# Nanobody substitutions against an EthD family reductase

A lone histidine sat among the methionines, valines and aromatic residues of a largely helical site on the target, an EthD family reductase from Alteromonadales. The binder was a 120-residue nanobody, numbered here sequentially along its chain and not by an antibody scheme. Every structure was computed, and every effect came from comparing predicted interfaces, with nothing measured.

Target sequence: MLRVAVMYPNTIDADFDFDYFQYDHLPLVKKAYQAHGLVNLEFDIAVSTTGDNKAPYLAIAYLSFKDMAAFMAAMKAEGKMVNADVKNYTSIKPTIQISKSATC

Starting nanobody: DVQLVESGGGLVQAGGSLGLSCAASGTSFGINFMGWYRQAPGKQREMVATSLGGGYAYYADSAKGRFTISRDNAKNTVYLQMNSLKPEDTAVYYCNYGELVGVYFLEDYWGQGTQVTVSS

Co-folded model of the target and the binder:
Amino acid sequence: MLRVAVMYPNTIDADFDFDYFQYDHLPLVKKAYQAHGLVNLEFDIAVSTTGDNKAPYLAIAYLSFKDMAAFMAAMKAEGKMVNADVKNYTSIKPTIQISKSATC
Amino acid sequence: DVQLVESGGGLVQAGGSLGLSCAASGTSFGINFMGWYRQAPGKQREMVATSLGGGYAYYADSAKGRFTISRDNAKNTVYLQMNSLKPEDTAVYYCNYGELVGVYFLEDYWGQGTQVTVSS
Repeated sequence: MLRVAVMYPNTIDADFDFDYFQYDHLPLVKKAYQAHGLVNLEFDIAVSTTGDNKAPYLAIAYLSFKDMAAFMAAMKAEGKMVNADVKNYTSIKPTIQISKSATC
Repeated sequence: DVQLVESGGGLVQAGGSLGLSCAASGTSFGINFMGWYRQAPGKQREMVATSLGGGYAYYADSAKGRFTISRDNAKNTVYLQMNSLKPEDTAVYYCNYGELVGVYFLEDYWGQGTQVTVSS
């Protein structure tokens, strides 16, 4: 399975509307991509990291797709509309990681 | 604007090999996907292989073990080495270049395609 992590860096002046993200944005993403091979959508809200440091990311969204083909098809089909909604909860430019995921 | 030029298609006997290449012109920033799709008559276009930066390659099940994708970033060129070709590999092969724009949008570009015909 393909996993896409969208990671929002925890910078000092970062603006992030967690309620919009959880209750408006992520449901929009799920609705848009469920017909395009989205298998799972999860998210994390930062708690801590090791030591006396702030967590490196405020929030992380995890989008799981069946495979690379499904991921690329979804992003081509619905990505423009979903992308336009990001400004409603943050101005942070996220780091994006694409991984092959497995269960053990 | 990205432009894609494929080469290397042709006619080959079953069990033979072909190498495809695709040169991309135009520069862009962000995540770059370069890869190959194919479309056989009467079938939907399907992904064959995709390369990301850093040496990662994805292969469809039909291509695993027979096809190898490689990438020359200095030339902005992607290659597909196809070995042990079967008549079922007969299709038009398309180069695809994709760039992730913003968070969720994949903007992509297609070549004109090159015919691969595998005779039995």

Each design was built on, and compared with, the best one so far, called the baseline.

## V101→N

In the nanobody's CDR3, V101 only grazed the target's N83. Changing it to asparagine was predicted to destabilize the complex. The amide made no new contact, while the binder's L106 lost its backbone hydrogen bond to target M75 and Y104 left target G79. Valine may have helped hold the loop in shape, and it stayed.

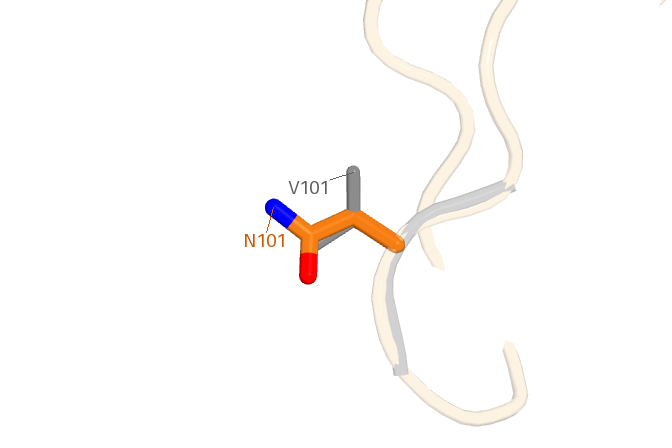
V101→N, with the old side chain gray and the new one orange; target residues, blue in these close-ups, are too distant to appear. Here and below, any dashes link polar atoms that lie close in one sampled model; some don't hold up in repeat predictions, and the text doesn't count them.

## Y58→W

Y58 in CDR2 lay against the target's D67 and M68. With tryptophan there, predicted affinity was essentially unchanged. The larger ring covered the same residues, and the binder's Y56 also reached M68. Either aromatic seemed to suit this surface, and the baseline kept tyrosine.

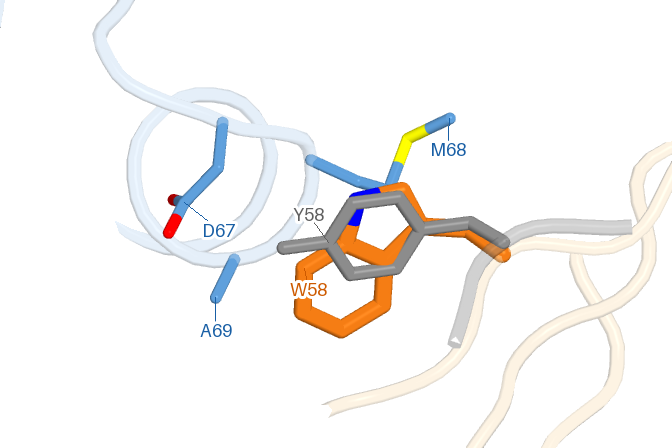
Y58→W beside target D67, M68 and A69.

## Y104→Q

Y104 in CDR3 hydrogen-bonded to the target's histidine, H25, packed against H25, V29, G79, V82, N83 and V86, and made backbone hydrogen bonds with target Y33 and N83. Substituting glutamine decreased predicted affinity sharply. Q104 bonded to N83 but touched only that residue and G79. A flexible amide apparently could not both fill the valine-lined pocket and reach H25, so tyrosine remained.

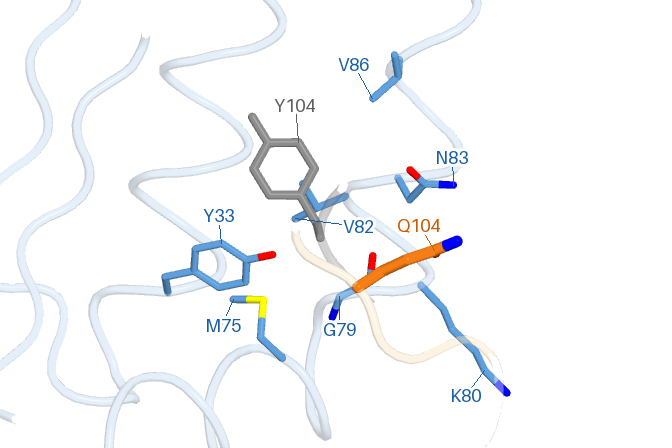
Y104→Q among target Y33, G79, V82, N83 and V86.

## F33→L, G102→P and Y104→L

The binder's F33, in CDR1, packed against target M68, F71, M72 and I98. In CDR3, G102 brushed target N83 and I96, and Y104 occupied its pocket. These substitutions were predicted to destabilize the complex severely and were dropped. No reliable pose emerged, so contacts could not explain the result or single out a cause.

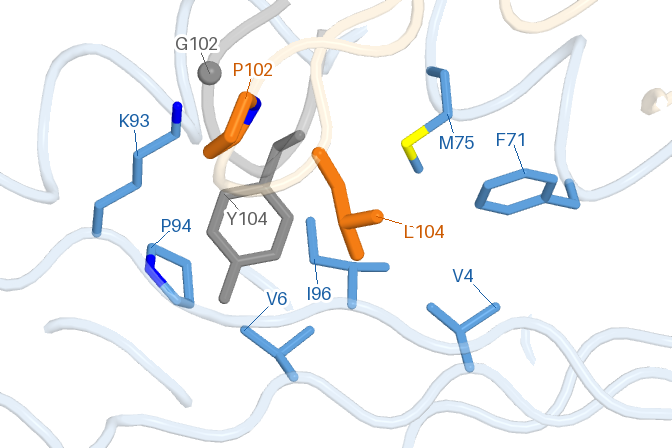
Y104→L and G102→P with target V6, F71, M75, P94 and I96.

## F105→H

F105 in CDR3 rested on the target's G79, K80 and N83. Histidine in its place increased predicted affinity. It kept those contacts and added hydrogen bonds to the backbone of target M75 and K80. This fairly polar stretch of helix probably suited a less greasy residue than phenylalanine, though contacts also shifted in CDR1 and CDR2. The design became the baseline.

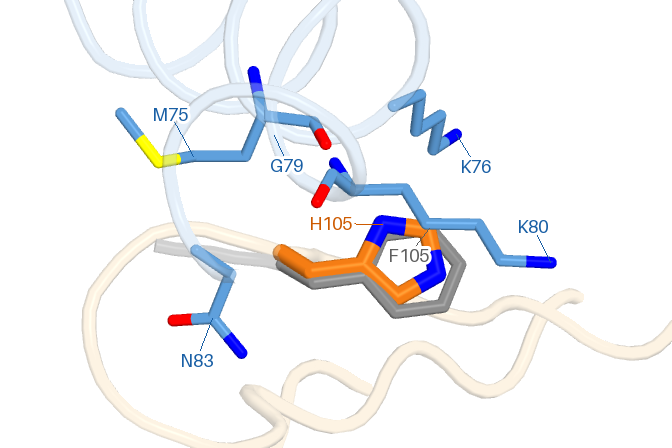
F105→H against target M75, K76, G79, K80 and N83.

## F29→D, E99→R and H105→G

Neither F29 in CDR1 nor E99 in CDR3 touched the target steadily, whereas H105 had its packing and hydrogen bonds. Predicted affinity stayed about level, and the baseline stood. D29 and R99 found no lasting partners, and G105 merely skimmed the helix. Unless the other substitutions compensated, the histidine's bonds mattered less than their appearance suggested.

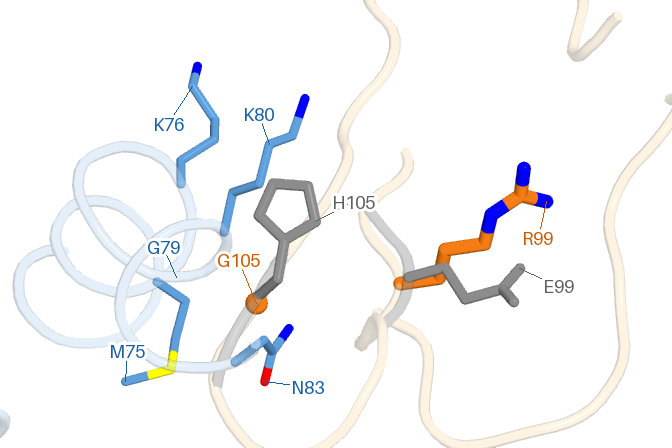
H105→G and E99→R with target M75, G79, K80 and N83.

## N32→I, Y104→F and H105→E

N32 in CDR1 had no steady partner, Y104 bonded to target H25, and H105 lay along target G79, K80 and N83. A large decrease in predicted affinity followed. I32 made no steady contact, E105 touched G79 and K80, and F104 shifted toward target V6, L63 and M75, away from H25. The missing hydroxyl was a plausible cause, though it was not tested alone. The design was set aside.

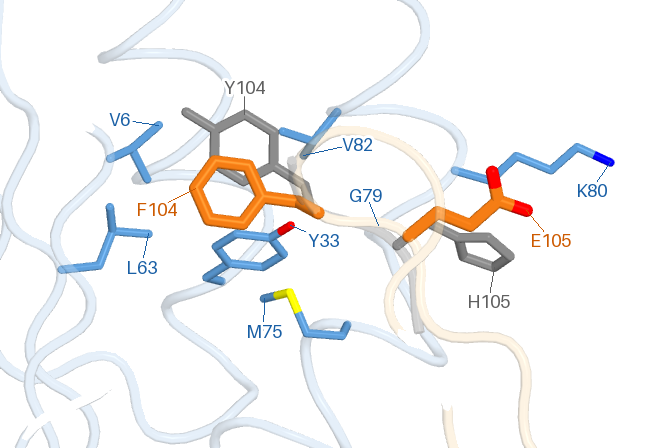
Y104→F and H105→E near target V6, L63, M75, K80 and V82.

## Y58→L

In this baseline, the binder's Y58 hydrogen-bonded to target D67 and packed against D67, M68 and A69. Leucine was predicted to destabilize the complex. It still touched M68 and A69 but lost D67 entirely. Hydrophobicity alone seemed insufficient where a broad ring had spanned the patch, and tyrosine was retained.

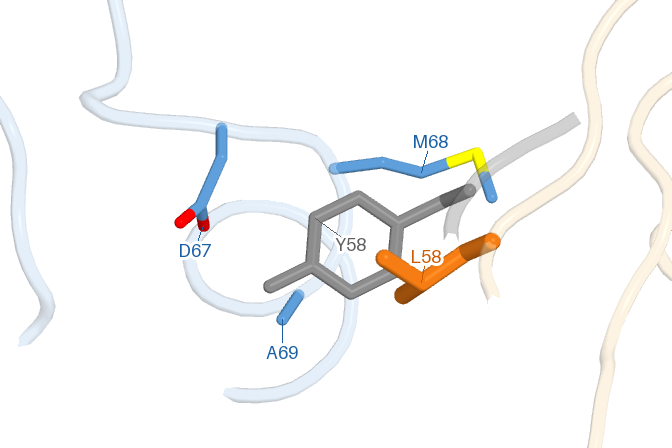
Y58→L next to target D67, M68 and A69.

## Y56→M, V101→I and Y104→H

Y56 in CDR2 touched target M68 and K100, V101 made a backbone hydrogen bond with target N83, and Y104 reached target H25. Predicted affinity fell steeply, and none of the substitutions was kept. M56 lost steady contact and I101 only grazed N83. H104 bonded to target Y33 but missed H25, V29 and V86. Its shorter ring may have underfilled the pocket, although the other changes could share the blame.

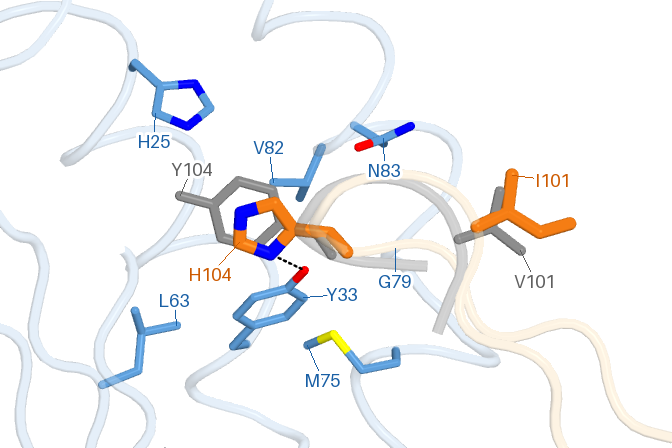
Y104→H and V101→I with target H25, Y33, M75, V82 and N83.

## H105→E

The binder's H105, bonded to the backbone of target M75 and K80, was changed to glutamate alone. The substitution was predicted to be roughly neutral. E105 still packed against G79, K80 and N83, without those bonds or a salt bridge to K80. The position thus appeared tolerant, making glutamate an unlikely main cause of the loss seen with N32→I and Y104→F. Histidine stayed.

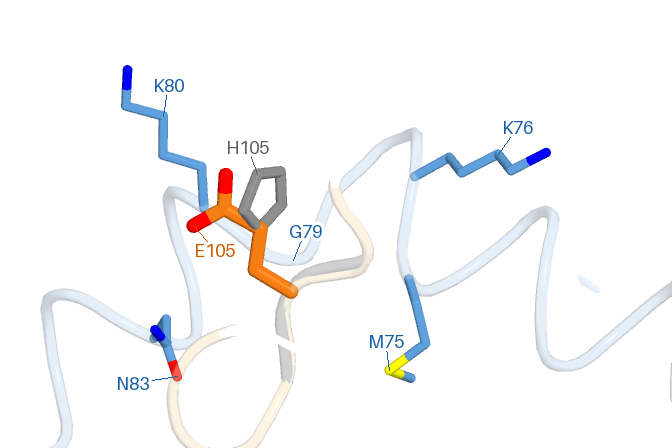
H105→E alongside target M75, G79, K80 and N83.

## F33→L, G102→D and Y104→R

The binder's F33 sat on target M68, F71 and M72, G102 lay lightly against target N83 and I96, and Y104 filled its pocket. The combination was predicted to destabilize the complex greatly and was discarded. The pose was too uncertain to read contacts from. Charges near hydrophobic surfaces could have been costly, but so could the smaller side chain at position 33.

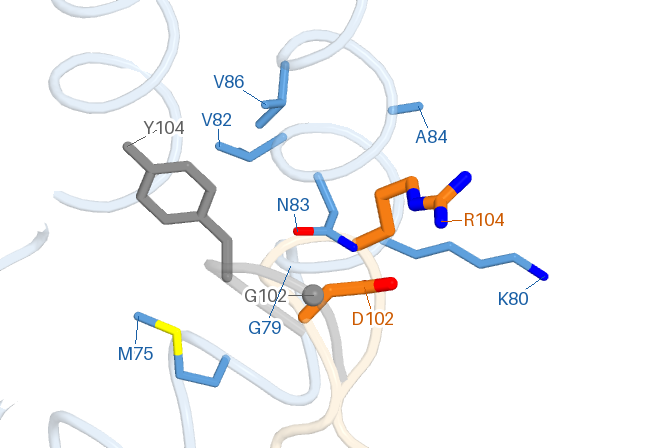
Y104→R and G102→D, laid onto the baseline's pose, near target M75, V82, N83 and V86.

## F33→Y, H105→G and L106→D

Alongside F33 on its hydrophobic patch and H105 on the helix, CDR3's L106 packed against target M72, M75 and K76 and shared a backbone hydrogen bond with M75. Predicted affinity decreased markedly, leaving the baseline in place. The binder's new Y33 bonded to K76 and touched M72 and M75, but left M68 and F71. G105 and D106 made only glancing contact. Since G105 had been tolerated in another design, suspicion fell on the added hydroxyl and the charge brought to the methionines.

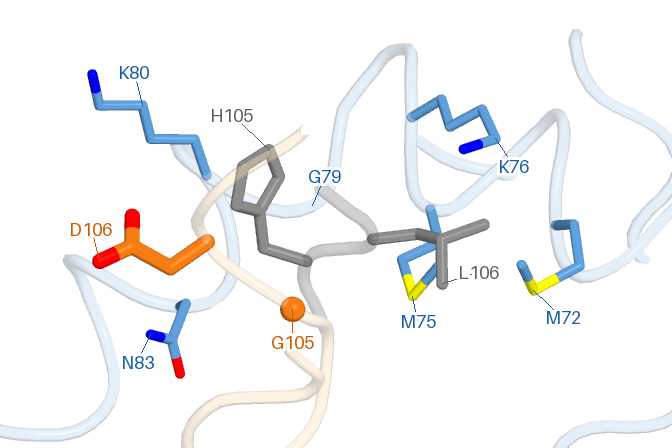
H105→G and L106→D with target M72, M75, K76, K80 and N83.

## Y58→K

The binder's Y58, which spanned target D67, M68 and A69, was replaced by lysine. This was predicted to destabilize the complex strongly. K58 formed a salt bridge with D67 but gave up the packing, and the binder's F33 lost target M72. An ion pair was apparently a poor exchange for an aromatic face, so tyrosine stayed.

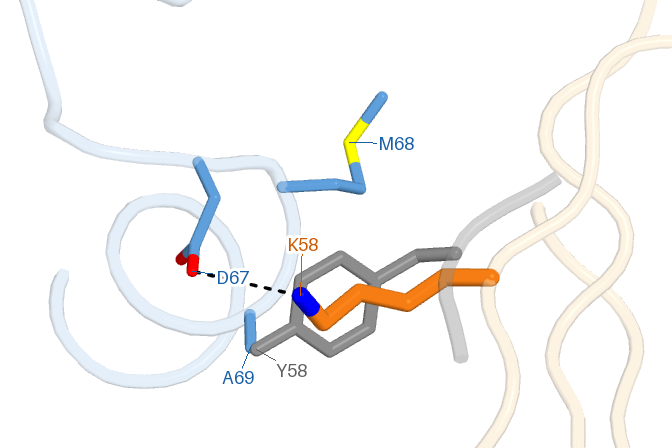
Y58→K facing target D67, M68 and A69.

## G98→A

The binder's G98, near the start of CDR3, had no steady target contact. Alanine there was predicted to stabilize the complex. Its methyl group only brushed target M72 and K76, and some packing elsewhere was lost, so contacts did not explain the gain well. Alanine may have stiffened the loop or filled a small gap. It was carried into the baseline.

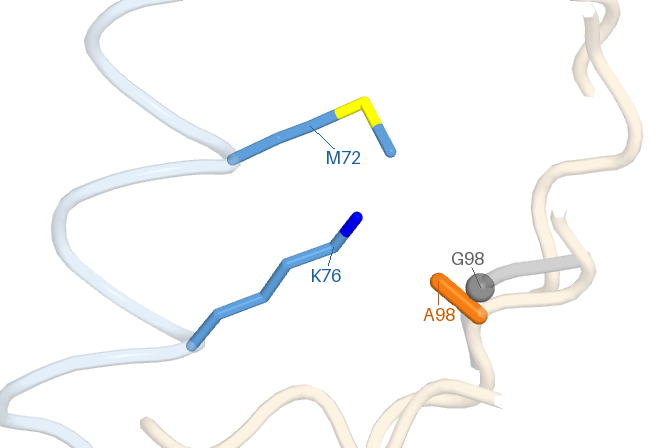
G98→A near target M72 and K76.

## F29→D, I31→Y and G55→S

I31 in CDR1 packed against target I96, while F29 and CDR2's G55 had no steady partners. Predicted affinity increased, and all three substitutions entered the baseline. D29 and S55 stayed clear of the target, and Y31 just reached target I98. The framework's M47 gained target M68, but Y56 lost its packing and Y58 its bond to target D67. These contacts offered no clear reason, and no single substitution could be credited.

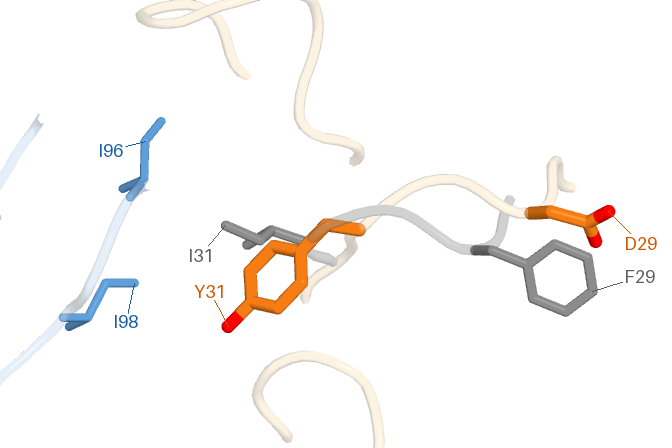
I31→Y and F29→D with target I96 and I98.

## Y58→W

The binder's Y58 now packed only against target M68. Tryptophan left predicted affinity about where it was. W58 spread over D67, M68 and A69, while the binder's Y56 gained M68 and M47 lost it. The broader coverage seemed to redistribute packing without improving it, and tyrosine was kept.

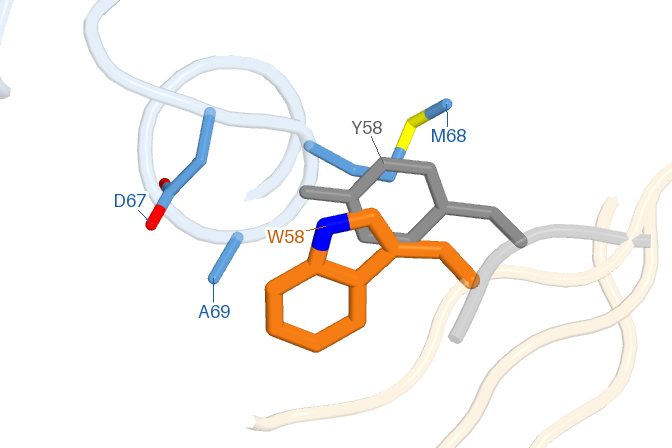
Y58→W over target D67, M68 and A69.

## F33→L, Y58→H and A98→H

The binder's F33 touched target F71, M72 and I98, Y58 lay on M68, and A98 grazed M72 and K76. Together the substitutions were predicted to destabilize the complex heavily, and the baseline stood. H98 packed against M72 and K76 and bonded to K76, but L33 touched only M68, H58 had no steady contact, and the framework's M47 lost its packing. Smaller rings or side chains at 33 and 58, or crowding at 98, could have undone the hydrophobic fit.

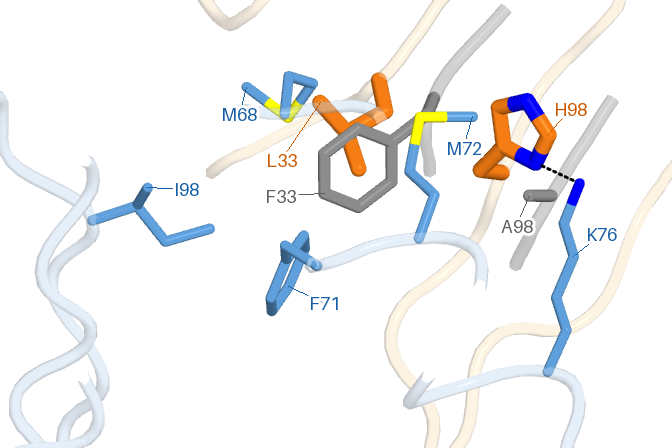
F33→L and A98→H among target M68, F71, M72, K76 and I98.

## What this target wanted from a binder

The best design carried F29→D, I31→Y, G55→S, G98→A and F105→H. Its modelled interface was confident, and its predicted affinity was far above that of the start.

Final nanobody: DVQLVESGGGLVQAGGSLGLSCAASGTSDGYNFMGWYRQAPGKQREMVATSLGGSYAYYADSAKGRFTISRDNAKNTVYLQMNSLKPEDTAVYYCNYAELVGVYHLEDYWGQGTQVTVSS

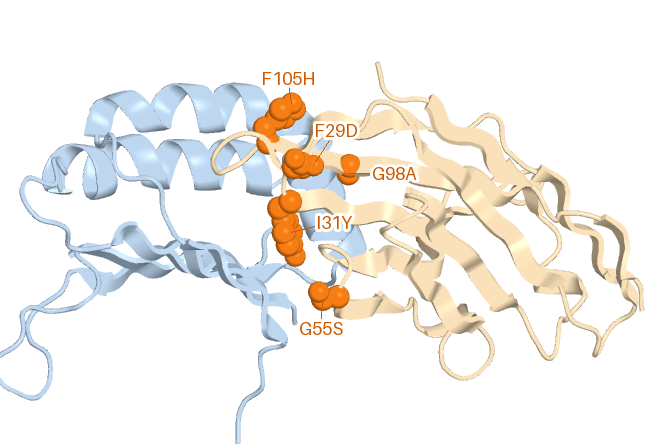
The final complex, with the target pale blue, the binder pale orange and side chains that differ from the start as orange spheres.

Above all, the predictions favored tyrosine at binder position 104, packed among target V29, V82 and V86 and bonded to H25. Every design that replaced it fared far worse, though only glutamine was tried alone. Around it, the binder's V101, V103 and L106 fastened CDR3 through backbone hydrogen bonds to target N83 and M75, and its Y37, N96 and D108 gave target K76 polar partners.

The surface around target M68, F71 and M72 was covered by hydrophobic side chains, the binder's F33, M47, L52 and L106, although F33 and L106 were changed only in combinations. Position 58 favored a large aromatic, either tyrosine or tryptophan. Alanine was preferred to glycine at 98, and histidine to phenylalanine at 105, where glutamate did about as well.

The predictions argued against asparagine at 101, leucine or lysine at 58, and trading away aromatic packing for a new hydrogen bond or salt bridge.